A protein surface that places positive charges beside exposed hydrophobic groups sets a binder two tasks at once. It has to cover the greasy patches, and it has to leave the neighboring arginine and lysine side chains either water or a polar partner. The site considered here, on a JAB domain-containing protein from Peptostreptococcaceae, poses this problem to a helical minibinder of 69 residues. All binding outcomes below are computed from structures that are themselves predicted, and nothing is measured.

The target sequence: MENKVQEKRVNVVSLKVVKESSVLYETRKISNLYDVYRLVKNFLIDSEREKFVVACLDTKNQPVSIEVVSVGTVNSAIVHPREVFKTVVITNASKIICFHNHASGSVAISEEDESMTERLIKSGEVLKIQLVDHIIVGDNDKYFSFKENNKI

The starting binder: SEEEEIRFNIEEVEILSGMVDNQLSEWIRAAKRSGDDAAAARLQARQRQTRPRFARLLAGLRARLAAVQ

In silico complex, binder last:
Amino acid sequence: MENKVQEKRVNVVSLKVVKESSVLYETRKISNLYDVYRLVKNFLIDSEREKFVVACLDTKNQPVSIEVVSVGTVNSAIVHPREVFKTVVITNASKIICFHNHASGSVAISEEDESMTERLIKSGEVLKIQLVDHIIVGDNDKYFSFKENNKI
Amino acid sequence: SEEEEIRFNIEEVEILSGMVDNQLSEWIRAAKRSGDDAAAARLQARQRQTRPRFARLLAGLRARLAAVQ
Repeated sequence: MENKVQEKRVNVVSLKVVKESSVLYETRKISNLYDVYRLVKNFLIDSEREKFVVACLDTKNQPVSIEVVSVGTVNSAIVHPREVFKTVVITNASKIICFHNHASGSVAISEEDESMTERLIKSGEVLKIQLVDHIIVGDNDKYFSFKENNKI
Repeated sequence: SEEEEIRFNIEEVEILSGMVDNQLSEWIRAAKRSGDDAAAARLQARQRQTRPRFARLLAGLRARLAAVQ
């Protein structure tokens, strides 16, 4: 008789909602924002390219998908709410956490970061899909959380 | 104004609704062409879920618009 820790797969997808890969995780280990950050940070390790990543969560805060929404050069990390939420709706998520990195490796937020975050919050309110946090991922395991800094 | 914001949100939800429905329809057709009946059924079920979700969102926004006019 075999006893197993309960594990689930979360799909890593793109804007076309094509399965790019999957990540195995233990469901008991997702209890806070840092747990989700640890799950997704490896998709942001290519510090030479800016990526915008959305973790789609169910009502129990378990990831149902991880979406790489944008891959670009230094000034191309802007994402349109309609493209983000198209995939989120299709995956039937109830909440999202957004992540991105700056090519510099810095976690300092810009006006563009703040404006994008505000647009996603407003769109999420209309669609009844909460943006729980937006996290800037930097070098050396540094991050900036909009929620921890009272910007959400 | 609140009226302008509600009208903007209605348009955004309508556009998003169309995008989602078109994408699901495209994937359903692709799944059928490849003979993947299980994928087609899952995608059809998802489309049956998203259509009333968008209808409810739009009905709520339109009711709010009527209330502020």

Each variant is made from, and compared with, the best design so far, called the parent. Replacements are always in the binder.

The first variant, E12D, shortens a glutamate in helix 1 that both lies against target Arg82 and forms a salt bridge with it. Predicted affinity decreases sharply. Asp12 keeps the salt bridge but loses the packing, and binder Val20 loses contact with target Lys86. New hydrogen bonds to the target backbone elsewhere do not compensate. Charge alone seems insufficient, and glutamate's extra methylene may supply useful reach.

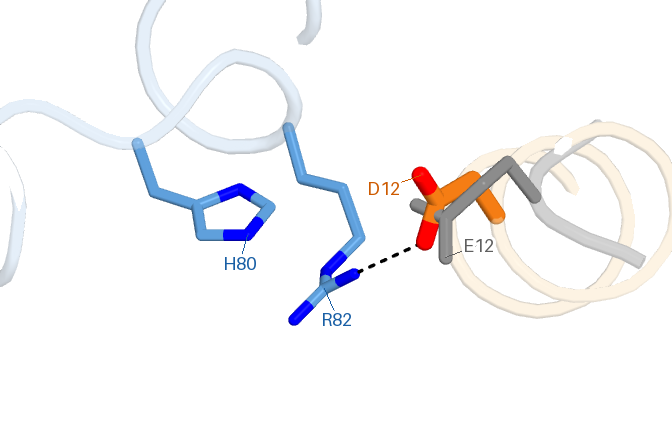
E12D beside target His80 and Arg82, with the old side chain in gray, the new one in orange and target residues in blue. Only one of the repeated predictions is pictured each time, with dashes for its possible hydrogen bonds; a bond that most other predictions lack is treated as absent in the text.

Binder Ile15, a turn along the helix, also rests on target Arg82, and I15Y makes it aromatic. The predicted effect is strongly negative. Tyr15 still meets the arginine, while binder Trp27 loses its contact with target Val17, so the bulky ring may shift how the helix sits.

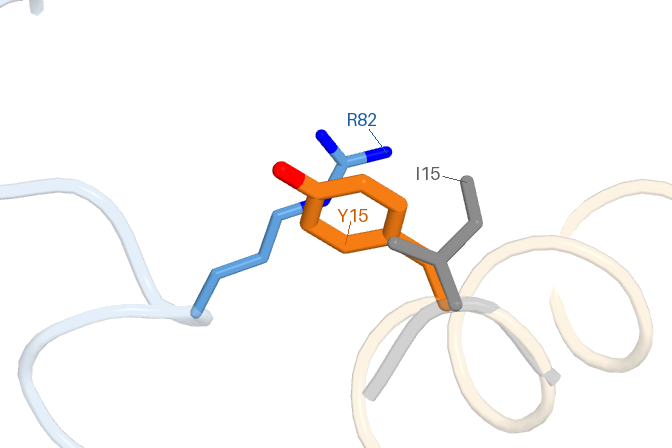
I15Y at target Arg82, with the old binder laid onto the new pose.

I15A trims the same isoleucine, next to target Arg82, to a methyl group. Predicted binding is reduced, though less than with tyrosine. Ala15 still touches the arginine but probably buries less of its hydrocarbon stem.

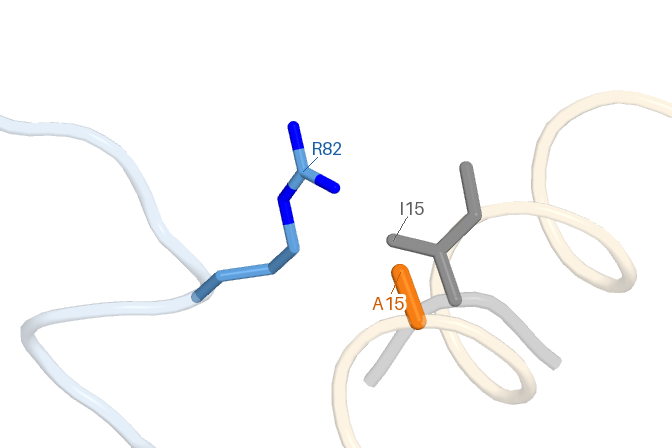
I15A next to target Arg82.

The next variant pairs E12A, at the salt bridge to target Arg82, with Q23Y, at a helix 1 glutamine lying against target Ile90. Together they are expected to hurt greatly. The binder cannot be placed reliably, so there are no new contacts to interpret, and the lost charge cannot be separated from the added bulk.

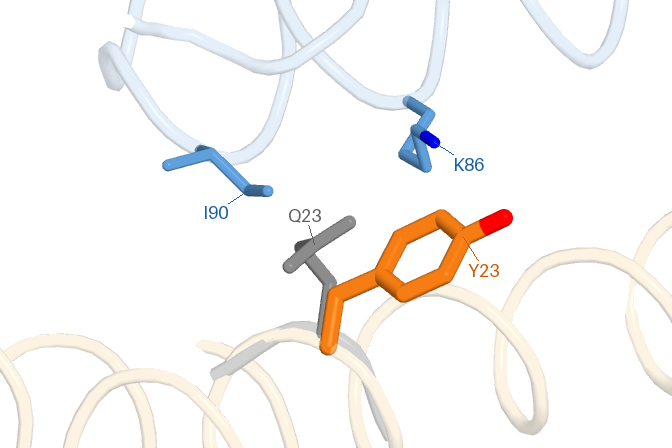
Q23Y near target Lys86 and Ile90, with the variant laid onto the parent's pose.

E12R reverses the charge facing target Arg82, while R53P replaces a helix 2 arginine that touches target Ile129. Predicted affinity falls steeply, and no dependable binding arrangement emerges. Repulsion between arginines and disruption of the helix by proline are both plausible causes.

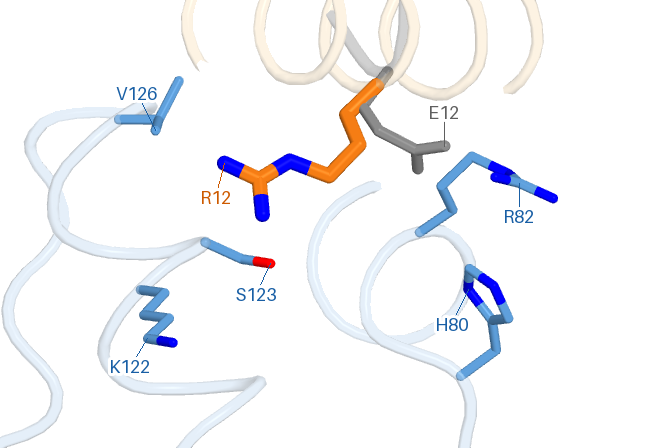
E12R among target His80, Arg82, Lys122, Ser123 and Val126, with the variant laid onto the parent's pose.

Q23W, on its own, puts tryptophan in place of the glutamine against target Ile90. This is expected to reduce affinity substantially. The binder's position becomes uncertain, perhaps because a rigid ring cannot fit where a slender, flexible side chain does.

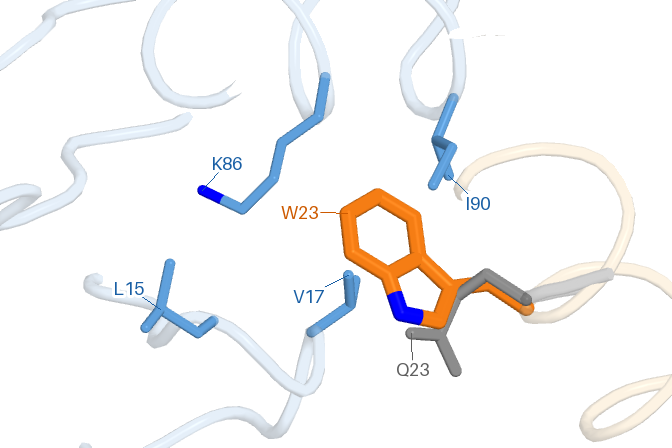
Q23W with target Leu15, Val17, Lys86 and Ile90.

E12I makes the partner of target Arg82 hydrophobic, and R46E changes a helix 2 arginine that hydrogen-bonds to the backbone of target Ile90. The pair has a large negative predicted effect. No trustworthy model of the complex results, but isoleucine cannot form a salt bridge and glutamate cannot donate arginine's hydrogen bond, so either could contribute.

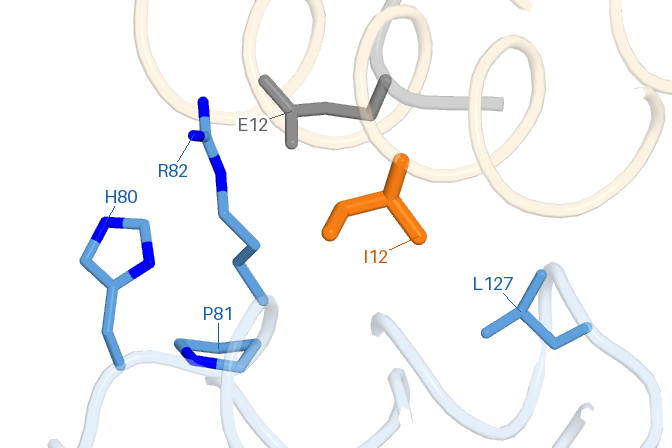
E12I with target His80, Pro81, Arg82 and Leu127.

In helix 1, L24Y replaces a leucine that sits against target Ile90. The replacement is expected to hurt. Tyr24 trades that packing for a hydrogen bond to the Ile90 backbone. Binder Glu5 picks up target Lys122, and binder Phe8 reaches target Pro81 and Arg119, but binder Val20 leaves target Lys86. The original nonpolar fit appears to be worth more than these additions.

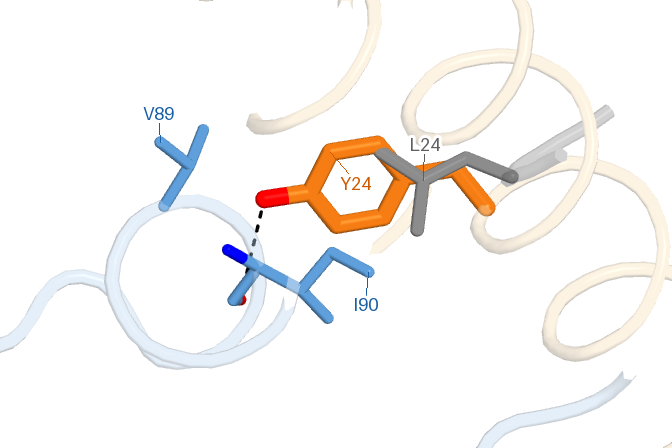
L24Y beside target Val89 and Ile90.

E12Y removes the acid facing target Arg82, and L16F enlarges a helix 1 leucine nestled among target Arg82, Phe85, Lys86 and Leu127. Predicted binding is greatly reduced. Tyr12 touches target Arg82, Val126 and Leu127 and hydrogen-bonds to Ser123, while Phe16 adds target Val89. However, the salt bridge is gone and binder Val20 parts from target Ile90. Touching more residues need not mean fitting them better.

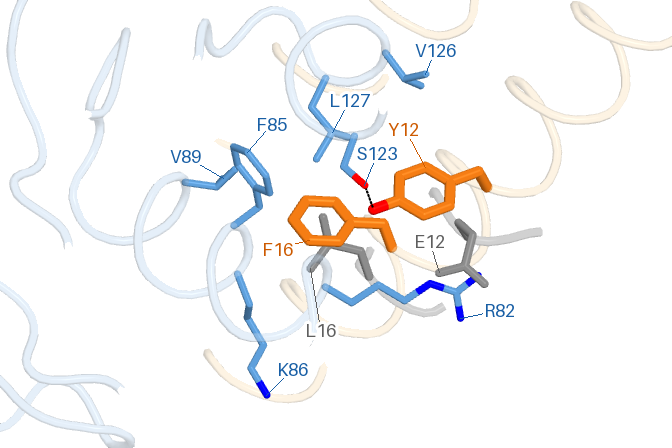
L16F and E12Y amid target Arg82, Phe85, Lys86, Val89, Ser123, Val126 and Leu127.

Q23R and R46L change two neighbors of target Ile90, the glutamine that rests on it and the arginine that bonds to its backbone. A large decrease in predicted affinity follows. Arg23 lands near target Lys86, where like charges probably repel, and Leu46 offers Ile90 nonpolar contact in place of the hydrogen bond.

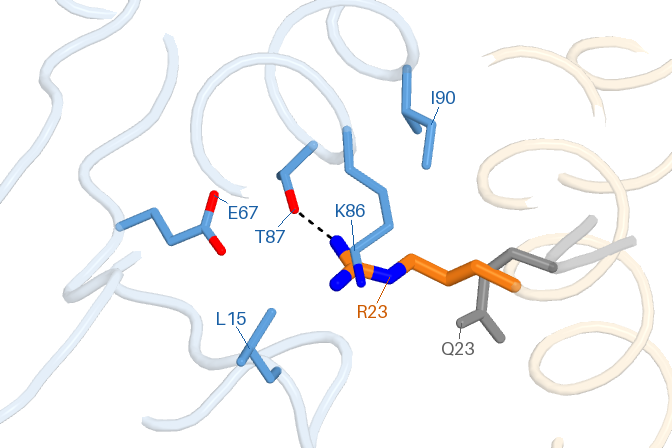
Q23R with target Leu15, Glu67, Lys86, Thr87 and Ile90.

With E12K, the glutamate paired with target Arg82 becomes lysine and nothing else changes. The predicted effect is strongly negative, and the model finds no secure placement. The likely reason is that an attraction has become a repulsion.

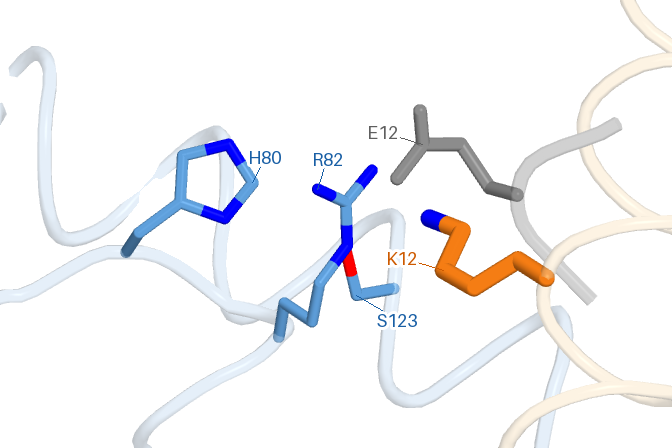
E12K near target His80, Arg82 and Ser123.

I15K replaces the isoleucine on target Arg82, while F54Y adds a hydroxyl to the helix 2 phenylalanine on target Val89. This variant is expected to reduce affinity severely. Its bound geometry is unresolved. A positive charge beside the arginine or a hydroxyl in a nonpolar contact could each be costly.

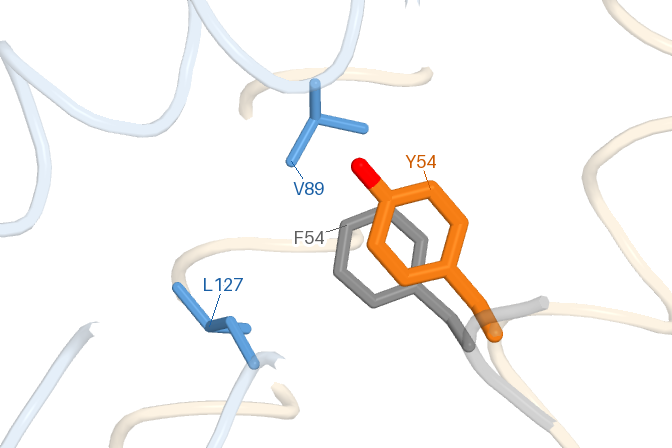
F54Y by target Val89 and Leu127, with the variant laid onto the parent's pose.

Binder Val20, in helix 1, contacts target Lys86 and Ile90, and V20S makes it smaller and polar. Predicted binding is much reduced. With no reliable complex to inspect, a reasonable inference is that serine covers this hydrophobic spot poorly.

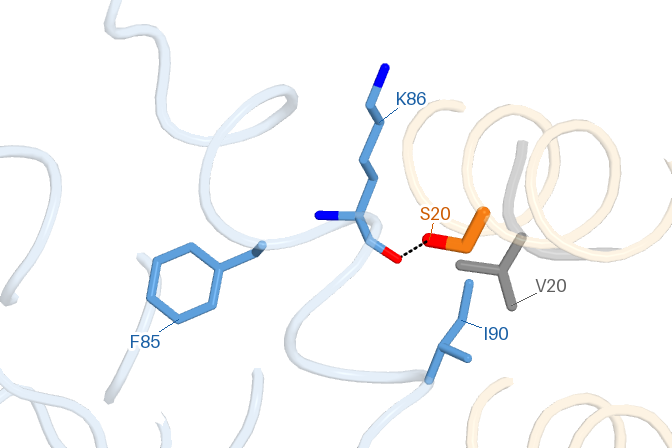
V20S with target Phe85, Lys86 and Ile90.

Earlier in helix 1, N9K replaces an asparagine that leans on target Val126. Predicted affinity drops markedly. Lys9 still touches the same valine, so the contacts do not explain the loss.

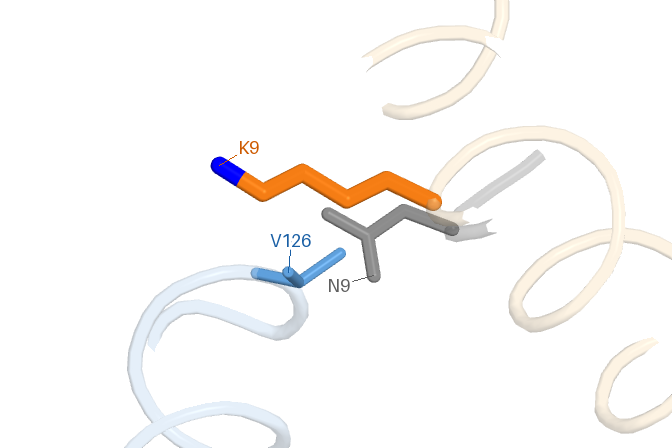
N9K beside target Val126.

I15L and L57I swap isomers at two sites, the isoleucine on target Arg82 and a helix 2 leucine on target Leu127. Predicted binding is improved, and this variant becomes the parent. Both residues keep their partners. Moving a branch point changes shape while preserving size and hydrophobicity, which may refine the fit, although neither replacement can be credited alone.

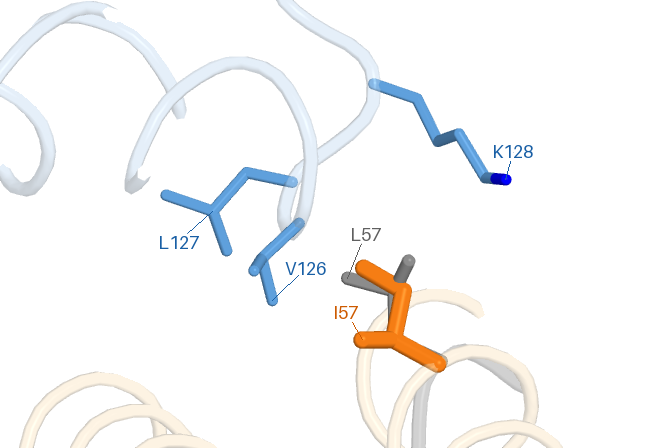
L57I near target Val126, Leu127 and Lys128.

In this parent, binder Leu16 contacts target Phe85, Lys86 and Leu127, and binder Arg46 bonds to the backbone of target Ile90. Combining L16F with R46K is expected to hurt considerably. Phe16 adds target Arg82 and Val89, and binder Arg53 gains hydrogen bonds to target Asn92 and the Ala93 backbone. Yet Lys46 only grazes Ile90, binder Leu15 loses target Arg82, and binder Met19 and Val20 lose target Lys86. The ring may lift its neighbors away, and lysine may lack arginine's reach.

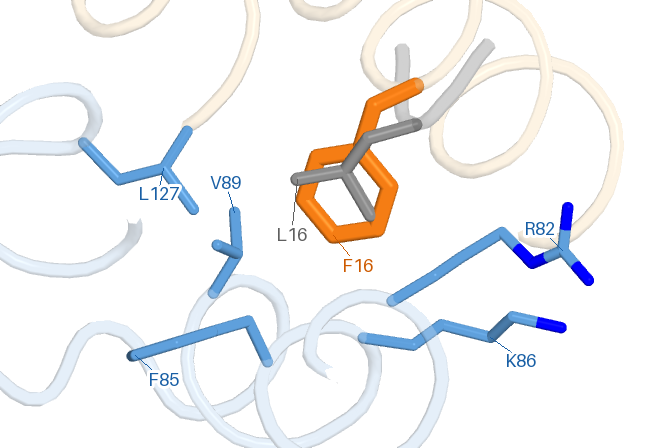
L16F among target Arg82, Phe85, Lys86, Val89 and Leu127.

R53Y puts tyrosine in place of the helix 2 arginine resting on target Ile129. Predicted affinity increases, and the replacement joins I15L and L57I in the parent. Tyr53 lies against target Val89 and hydrogen-bonds to the backbone of target Leu127. Binder Arg46 gains hydrogen bonds to target Asn92 and the Val89 backbone, though binder Val20 loses target Ile90. Tyrosine seems to suit this spot by covering nonpolar surface while finding a partner for its hydroxyl.

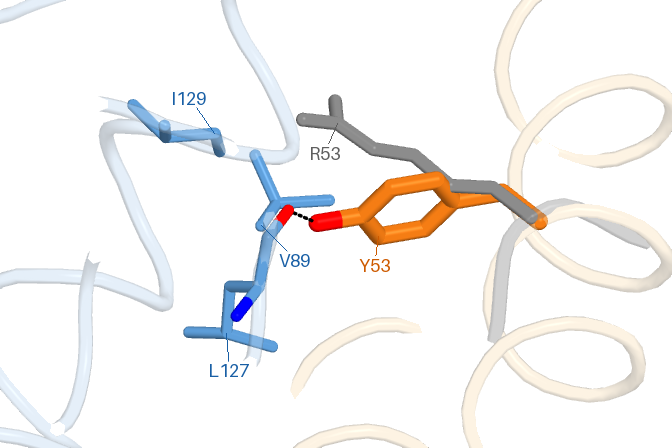
R53Y with target Val89, Leu127 and Ile129, with the old binder laid onto the new pose.

V13I enlarges a helix 1 valine that just brushes target Val126 and Leu127, and V20D puts an acid in place of the valine now against target Lys86 and Val89. The predicted effect is large and negative, with no convincing placement of the binder. Burying a carboxylate may cost more than the nearby lysine repays, in keeping with V20S, but V13I may also contribute.

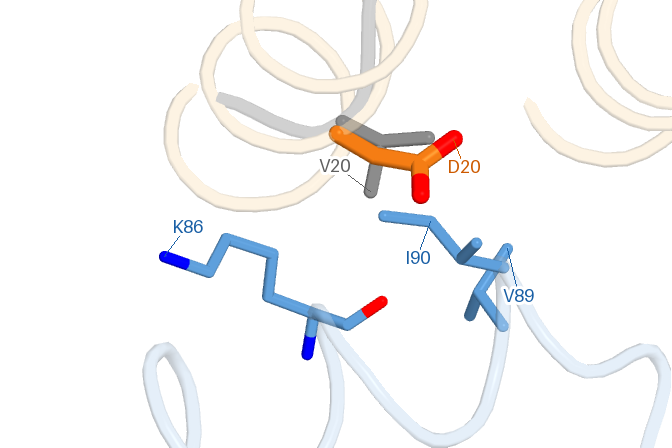
V20D near target Lys86, Val89 and Ile90, with the variant laid onto the parent's pose.

The best design overall carries I15L, R53Y and L57I, and its predicted binding is greatly improved over the start, with a confidently modelled interface.

Its sequence: SEEEEIRFNIEEVELLSGMVDNQLSEWIRAAKRSGDDAAAARLQARQRQTRPYFARILAGLRARLAAVQ

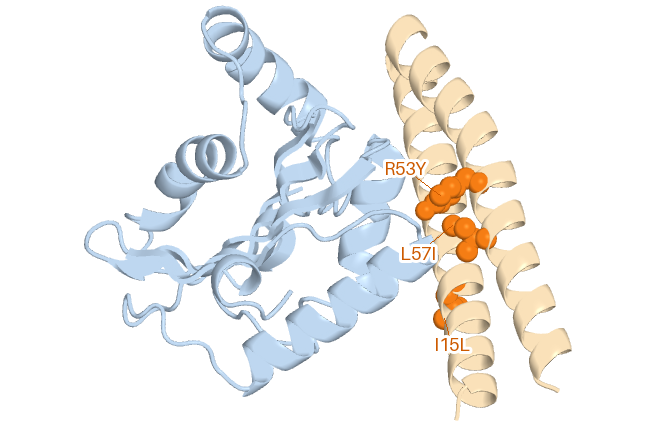
The final complex, with the target in pale blue, the binder in pale orange and the side chains changed by I15L, R53Y and L57I as orange spheres.

For this target, the predictions favor a closely fitted hydrophobic face with well-placed polar groups. On helix 1, they favor Glu12 for both charge and length against target Arg82, medium aliphatic side chains at 15 and 16, and nonpolar Val20 by target Lys86 and Val89. Binder Asn9 meets target Val126, Met19 spans target Arg82 and Lys86, and binder Gln23, Leu24 and Trp27 cover target Ile90. On helix 2, they favor Arg46 as a hydrogen-bond donor, Tyr53 and Phe54 as rings over target Val89, and an aliphatic residue at 57 against target Leu127.

The predictions disfavor positive charge at binder positions 9 and 12, a shorter acid at 12, alanine at 15, large rings at 15, 23 and 24, and polarity at 20. Phenylalanine at 16, positive charge at 15 or 23, and replacing Arg46 also look unfavorable, though that evidence comes only from paired replacements.